# Shaping a minibinder against a bacterial plasmid stabilization protein

A phenylalanine sits on a strand of this bacterial plasmid stabilization protein, an oily aromatic ring at a site rich in arginine and lysine. Facing it is a helical minibinder of 94 residues. All structures and outcomes here are computational predictions, not laboratory measurements.

The target sequence: MSYEIFFTTKAEKQLTRLAHTDVKKVIQKVGTLTVPLPQNLDIRKMVNTPNFYRLRIGKVRVLFEVDDKTQEIWIRKIKYRGAVYK

The starting binder: HMKILKKGKKETAKLIKKAVKKVAKKNGFTKKEAKDVLEQALDLSDLVFALGEERVKSSREARRAIKLAKLFLLSSIQRIAELTKEAREAAERQ

In silico complex, binder last:
């Protein structure tokens, strides 16, 4: 089953902030998103949400929404992991 | 109203860090467990504020959204902590 993939305007802008090699990885991995979600990708459902997920690509995090009613995947946020390490 | 959301996001991140420290201490979480809880909570904050930036159209809506985000994120930290405890307990049982 093929879902259509969209980036929000903010996510597109956030993509431009990444190093070029990371942009290539994100586009490549995001381009393979489908339902059912690929097992080869490091994806975890975001706790306390009905349909939001986090994809990890090295130091990059991609937050996305799966809308089963419209068969769409929406990329909502792209960022480097936060400063959570001590 | 975008400046309000950005300020609220920074305030919310500080709230999250304090709440995660408290939950980690209460539950005796390892350093690795505490970092995982914090990362999940901060990722949820990033999501909530990204949605707010798309949808909020006034300063009043921004202030309301920040208040609701803080409540949601504090509740979510408790839920993440519960799941972390369950995973630890399941691993100990094998």
């Amino acid at each position: 089953m093929s879902y259509e993939i969209f980036f929000t305007t903010k996510a597109e802008k956030q993509l431009t902030r990444l190093a070029h090699t990371d942009v290539k990885k994100v586009i490549q991995k995001v381009g393979t998103l489908t339902v059912p979600l690929p097992q080869n990708l490091d994806i975890r459902k975001m706790v306390n949400t009905p349909n939001f997920y986090r994809l990890r690509i090295g130091k990059v995090r991609v937050l996305f929404e799966v809308d089963d009613k419209t068969q769409e995947i929406w990329i909502r946020k792209i960022k480097y992991r936060g400063a959570v390490y001590k | 109203h975008m400046k309000i959301l950005k300020k609220g996001k920074k305030e919310t991140a500080k709230l999250i860090k304090k709440a995660v420290k408290k939950v980690a201490k209460k539950n005796g979480f390892t350093k690795k467990e505490a970092k995982d809880v914090l990362e999940q909570a901060l990722d949820l904050s990033d999501l909530v504020f990204a949605l707010g930036e798309e949808r909020v159209k006034s300063s009043r809506e921004a202030r309301r959204a920040i208040k609701l985000a803080k409540l949601f994120l504090l509740s979510s930290i408790q839920r993440i902590a519960e799941l972390t405890k369950e995973a630890r307990e399941a691993a100990e049982r094998q």

The binder's second helix presents acidic side chains and leucines, while its third lies against a target loop containing Val47 and Asn48. In each round, a script makes substitutions in the current lead, the best design so far. Residues belong to the binder unless marked as the target's.

## Round 1: K35R+E54A

In helix 2, Lys35 has no stable partner, while Glu54 forms a salt bridge with target Arg76. Is K35R+E54A an upgrade?

No, it is a large predicted downgrade, with no reliable bound arrangement, so the starting design stays. Alanine cannot pair with arginine, which makes E54A the likelier culprit, though neither change is tested alone.

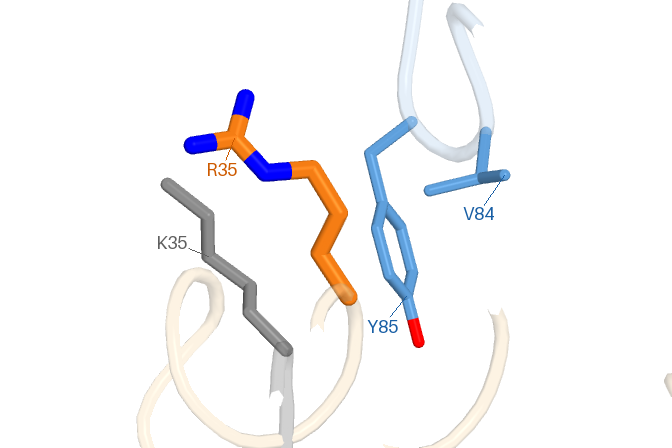
K35R near target Val84 and Tyr85, with the old side chain gray, the new one orange and target residues blue. The close-ups each come from a single predicted structure, whose polar contacts are dashed; a bond that most other predictions lack is treated as absent in the text.

## Round 2: K31Q+D36W+L51M+I80F

Lys31 makes no lasting contact, and Asp36 grazes target Arg44. Leu51 rests against target Phe52 and Arg76, and Ile80, in helix 3, against target Val47. Verdict on these substitutions?

Strongly detrimental in the model, which cannot place the binder with confidence. Methionine and phenylalanine remain hydrophobic, but their shapes may fit poorly, as may the bulky tryptophan.

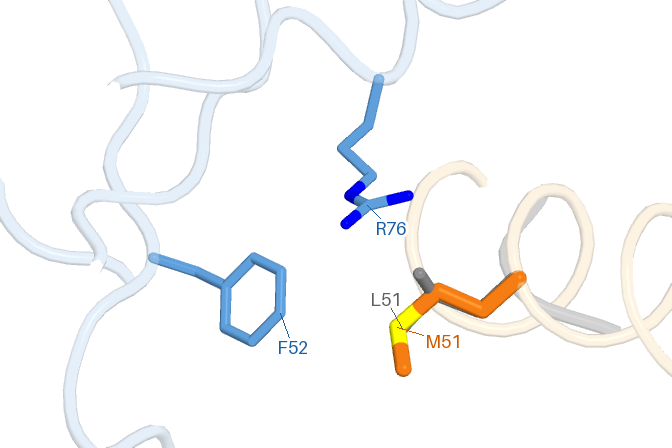
L51M, overlaid on the earlier design's pose, with target Phe52 and Arg76.

## Round 3: L42F+L47Q+A50V+A91K

Leu47 nestles against target Met46 and Phe52, Ala50 brushes target Arg76, and Leu42 and Ala91 lack steady contacts. Imagine a binder differing only by L42F+L47Q+A50V+A91K. How would its affinity compare?

Predicted affinity is much lower, and no convincing complex emerges. A polar glutamine on an oily patch is a plausible cause, although the other changes could contribute.

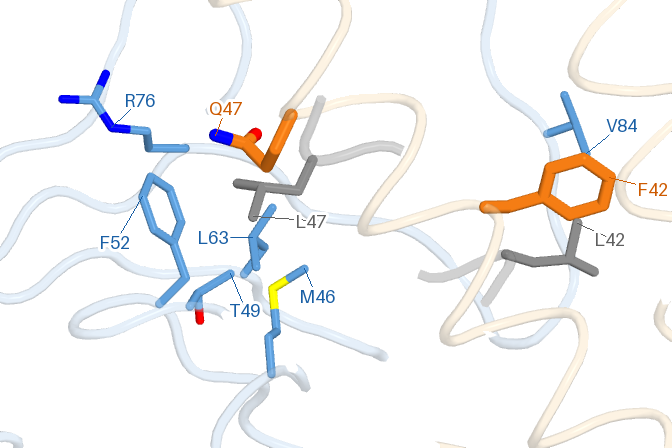
L47Q and L42F with target residues including Met46, Phe52 and Val84.

## Round 4: L44H+D46H

Midway along helix 2, Leu44 leans on target Met46. Asp46 lies against target Lys77 and Lys79, pairing with the latter's charge. Is complex formation favoured or disfavoured by L44H+D46H?

Heavily disfavoured, the calculation suggests, leaving the binder's position uncertain. Histidine is polar and mostly uncharged, so it probably replaces neither leucine's greasy surface nor aspartate's charge.

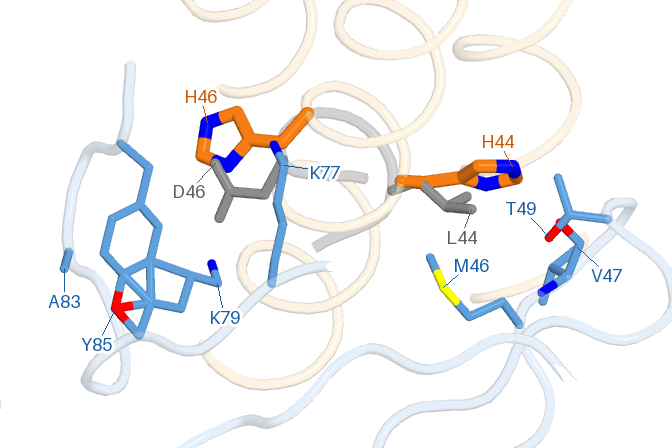
D46H and L44H with target residues including Met46, Lys77 and Lys79.

## Round 5: E39Y+D43F

Glu39 forms salt bridges with target Arg54 and Arg61, and Asp43, a turn along, with target Arg54 and Lys79. Would you expect E39Y+D43F to loosen the binder's hold?

Yes, the modelled hold loosens sharply, with no dependable pose. Neutral rings in place of these acids probably leave the target's clustered positive charges uncompensated.

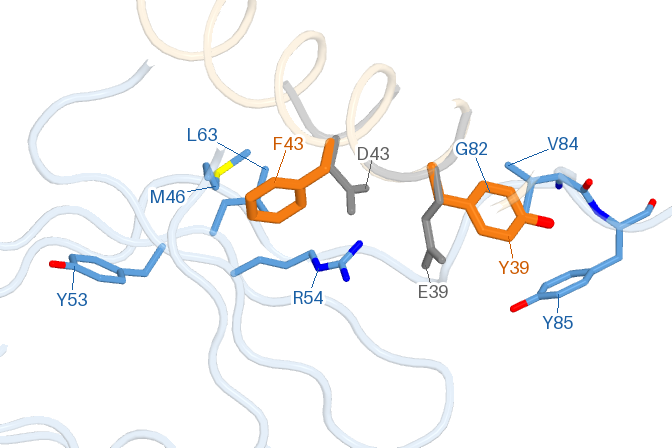
D43F and E39Y, overlaid on the earlier pose, with target residues including Arg54 and Leu63.

## Round 6: K31D+E53K

Lys31 has no regular partner, and Glu53 only just reaches target Lys10. Is reversing both charges with K31D+E53K an upgrade?

No, the prediction is a steep downgrade, without a trustworthy complex. Such slight contacts hardly explain that, though Lys53 might repel target Lys10.

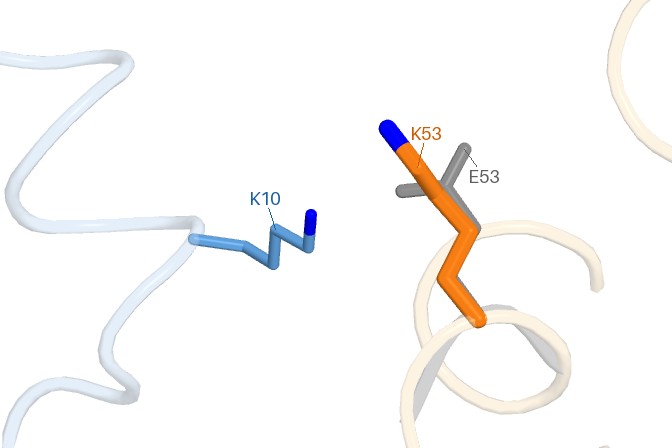
E53K, overlaid on the earlier pose, with target Lys10.

## Round 7: D36Y+L38W+L47Y+L51V

Asp36 skims target Arg44, and Leu38 has no consistent contact. Leu47 covers target Met46 and Phe52, while Leu51 meets target Phe52 and Arg76. What is the verdict on replacing all four?

Severely detrimental to predicted binding, with the placement unresolved. Tyrosine may crowd the hydrophobic patch while the shorter valine falls short of it, but the effects cannot be separated.

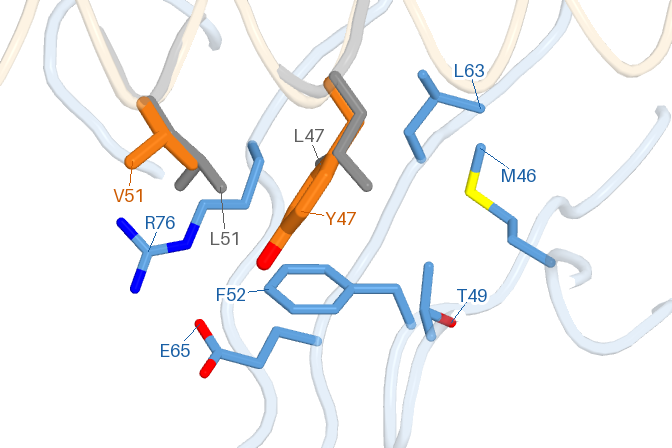
L47Y and L51V, overlaid on the earlier pose, with target residues including Met46, Phe52 and Arg76.

## Round 8: D36K+L44I+D46L+L51F

Asp36 lightly touches target Arg44, and Asp46 pairs with target Lys79. Leu44 sits on target Met46, and Leu51 on target Phe52 and Arg76. Picture the current lead with these four substituted. How would its affinity compare?

Computed affinity falls far below the reference, and no clear pose remains. Removing acids and adding lysine probably suits this positive surface badly, and the reshaped hydrophobic residues may add to the cost.

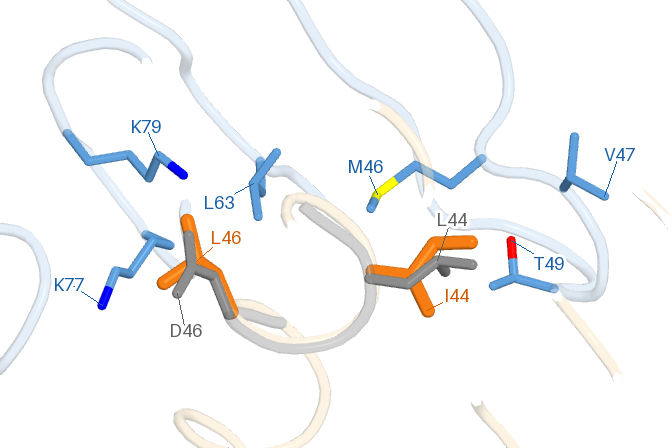
D46L and L44I, overlaid on the earlier pose, with target residues including Met46, Lys77 and Lys79.

## Round 9: L38F+E39R

Leu38 makes no persistent contact, but its neighbour Glu39 bridges target Arg54 and Arg61. Does L38F+E39R favour or disfavour complex formation?

It is predicted to disfavour it greatly, yielding no credible arrangement. An arginine facing other arginines likely turns attraction into repulsion.

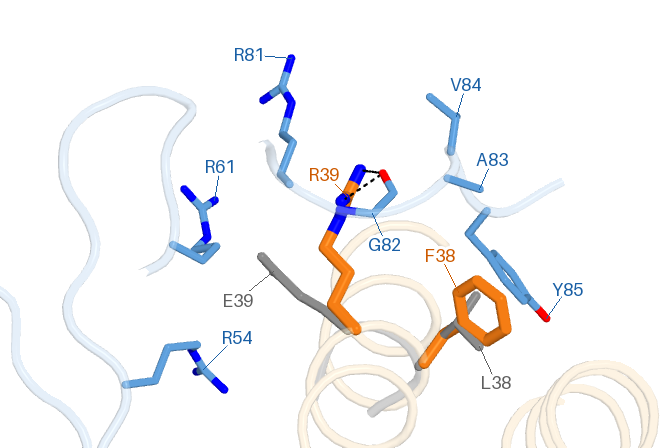
E39R and L38F with target residues including Arg54, Arg61 and Arg81.

## Round 10: D43E+E54P

Asp43 pairs with target Arg54 and Lys79, and Glu54 with target Arg76. Should D43E+E54P loosen the hold?

Yes, drastically in the model, and the bound geometry becomes uncertain. Glutamate keeps the charge but may be too long, while proline removes an acid and can distort a helix. The starting design is still the current lead.

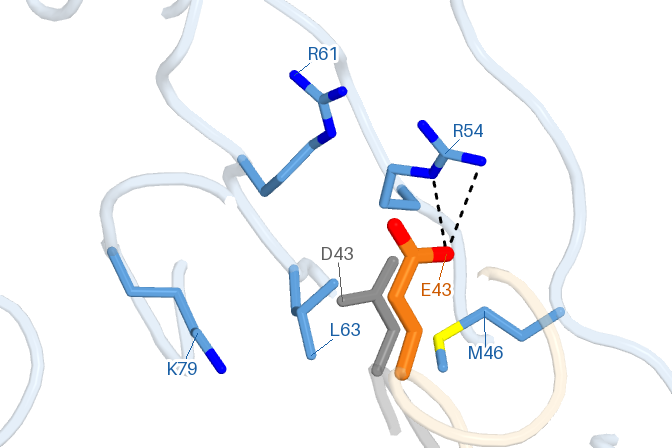
D43E with target residues including Arg54, Arg61 and Lys79.

## Round 11: A50V+K57R

Ala50 brushes target Arg76, while Lys57, in the loop after helix 2, has no stable partner. Is A50V+K57R an upgrade?

Yes, a predicted upgrade, and both substitutions carry forward. Val50 lightly touches target Lys10 and Arg76, Arg57 stays unengaged, and Leu51 stops resting on target Arg76. Valine may fill spare space, though its contribution is not isolated. A50V also appeared in round 3, suggesting that its companions caused that loss.

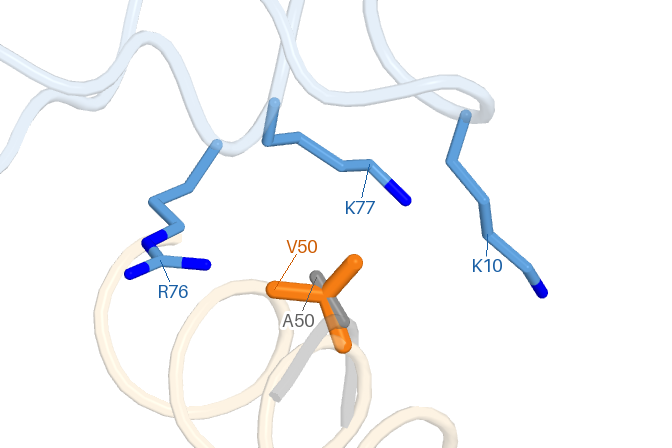
A50V with target Lys10, Arg76 and Lys77.

## Round 12: K35W+D46E

Lys35 lacks a steady contact, while Asp46 lies against target Lys77 and Lys79 and forms a salt bridge with the latter. Verdict on K35W+D46E?

Detrimental, by the prediction, so neither is kept. Trp35 settles against target Val84, and Glu46 pairs with target Lys77 but gives up target Lys79. The longer acid may have found a less useful partner, or the tryptophan may carry its own cost.

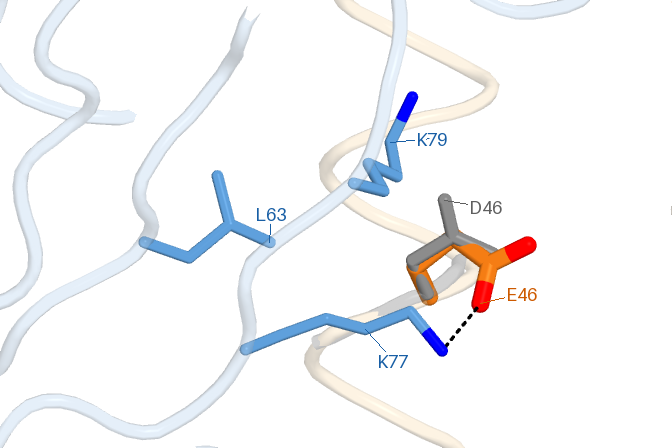
D46E with target Leu63, Lys77 and Lys79.

## Round 13: H1P+G52A

Neither His1, at the start of the chain, nor Gly52, in helix 2, consistently meets the target. Imagine changing only these, with H1P+G52A. How would affinity compare?

Predicted affinity is higher, and this becomes the current lead. Neither new residue engages the target, although Arg79 now rests on target Asn48. Alanine favours helices more than glycine does and may steady helix 2, but the contacts offer no direct explanation.

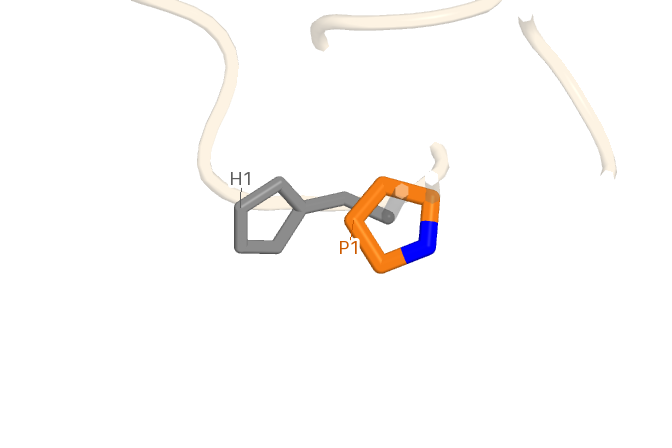
H1P, with no target residue close enough to draw.

## Round 14: L42K+F49Y+L68D+L71K

Leu42 now grazes target Lys79 and Val84. Phe49 in helix 2, and Leu68 and Leu71 in helix 3, make no lasting target contact. Is complex formation favoured or disfavoured by this set?

Favoured in the model, and all four join the current lead. Lys42 lies against target Val84, presumably using the hydrocarbon stretch of its side chain, while the others still lack target partners. That contact or a more polar binder surface could help, but no single substitution can take the credit.

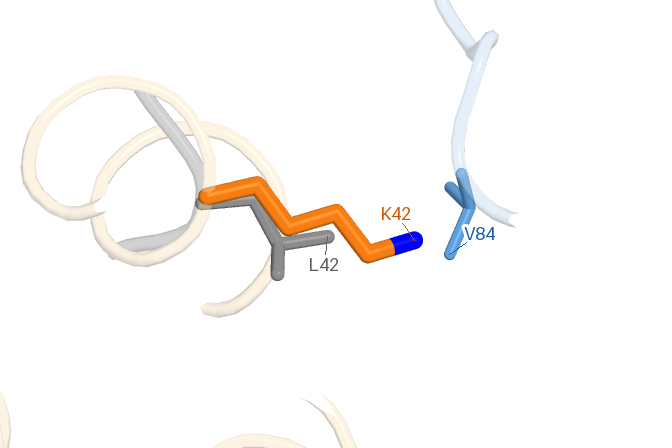
L42K with target Val84.

## Round 15: E39D+F72L

Glu39 pairs with target Arg54 and Arg61, and Phe72, in helix 3, leans on target Asn48. Would you expect E39D+F72L to loosen the hold?

Yes, the predicted hold loosens, and the pair is dropped. Asp39 only skims target Arg54, Arg61 and Arg81, and Leu72 scarcely reaches target Asn48. Ser76 and Arg79 also lose their packing against that asparagine. Both replacements seem too short, and the loss of a like-charge encounter between Arg55 and target Arg76 apparently fails to compensate.

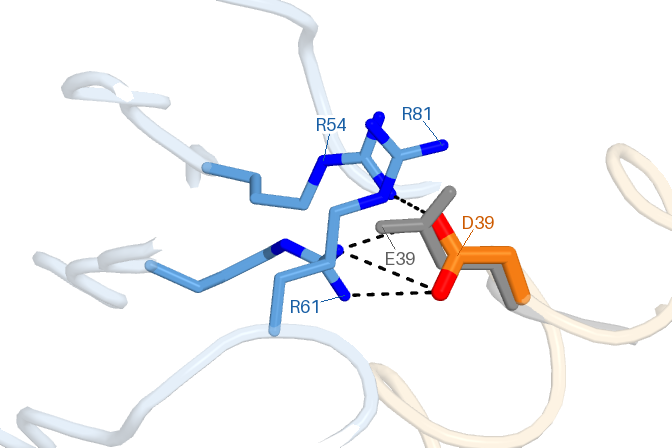
E39D with target Arg54, Arg61 and Arg81.

## Round 16: D36Y+S76N

In the current lead, Asp36 forms a salt bridge with target Arg44, and Ser76 sits against target Asn48 and hydrogen-bonds to it. Is D36Y+S76N an upgrade?

No, it is a major predicted downgrade with no reliable pose, and the current lead stands. Tyrosine removes a negative charge, as did every other replacement tried at position 36, and asparagine may be too large for serine's spot. Either could be responsible.

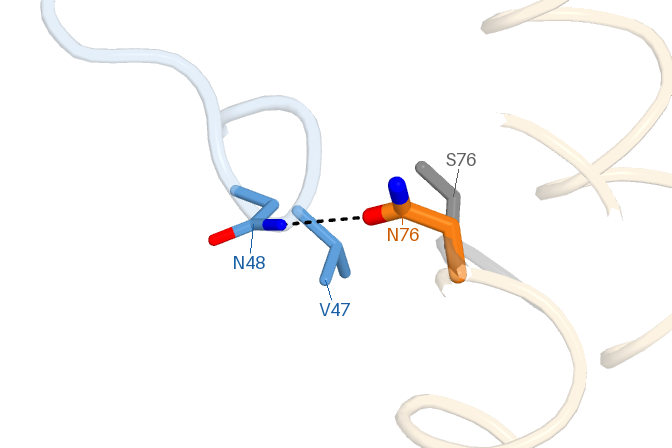
S76N with target Val47 and Asn48.

## The resulting design

The best design comes from round 14 and carries H1P+L42K+F49Y+A50V+G52A+K57R+L68D+L71K. It is predicted to bind far better than the starting binder.

Its sequence: PMKILKKGKKETAKLIKKAVKKVAKKNGFTKKEAKDVLEQAKDLSDLVYVLAEERVRSSREARRAIKDAKKFLLSSIQRIAELTKEAREAAERQ

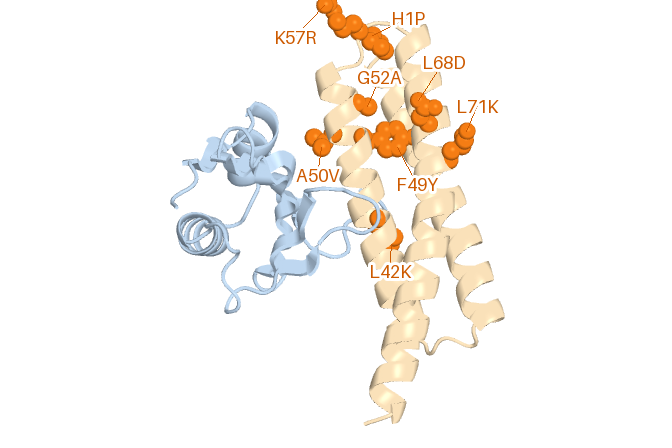
The whole final complex, with the target pale blue, the binder pale orange and side chains that differ from the start as orange spheres.

## What this target wants

The predictions favour a run of acids along helix 2: Asp36 for target Arg44, Glu39 for target Arg54 and Arg61, Asp43 for target Arg54 and Lys79, Asp46 for target Lys79, Glu53 for target Lys10, and Glu54 for target Arg76. Length appears to matter alongside charge, with glutamate preferred at 39 and aspartate at 43 and 46.

They also favour leucines at 44, 47 and 51 over target Met46 and Phe52, with Val50 and Lys42 against target Lys10 and Val84, respectively. On helix 3, aromatic Phe72 and small, hydrogen-bonding Ser76 meet target Asn48, while Arg79 and hydrophobic Ile80 and Leu83 surround target Val47.

Since every round combines substitutions, these individual preferences are inferences. Still, the predicted gains all come from changing positions with little or no target contact. The models argue against removing or reversing the interface acids, putting polar or bulky residues in place of the central leucines, and resizing the side chains that meet target Asn48.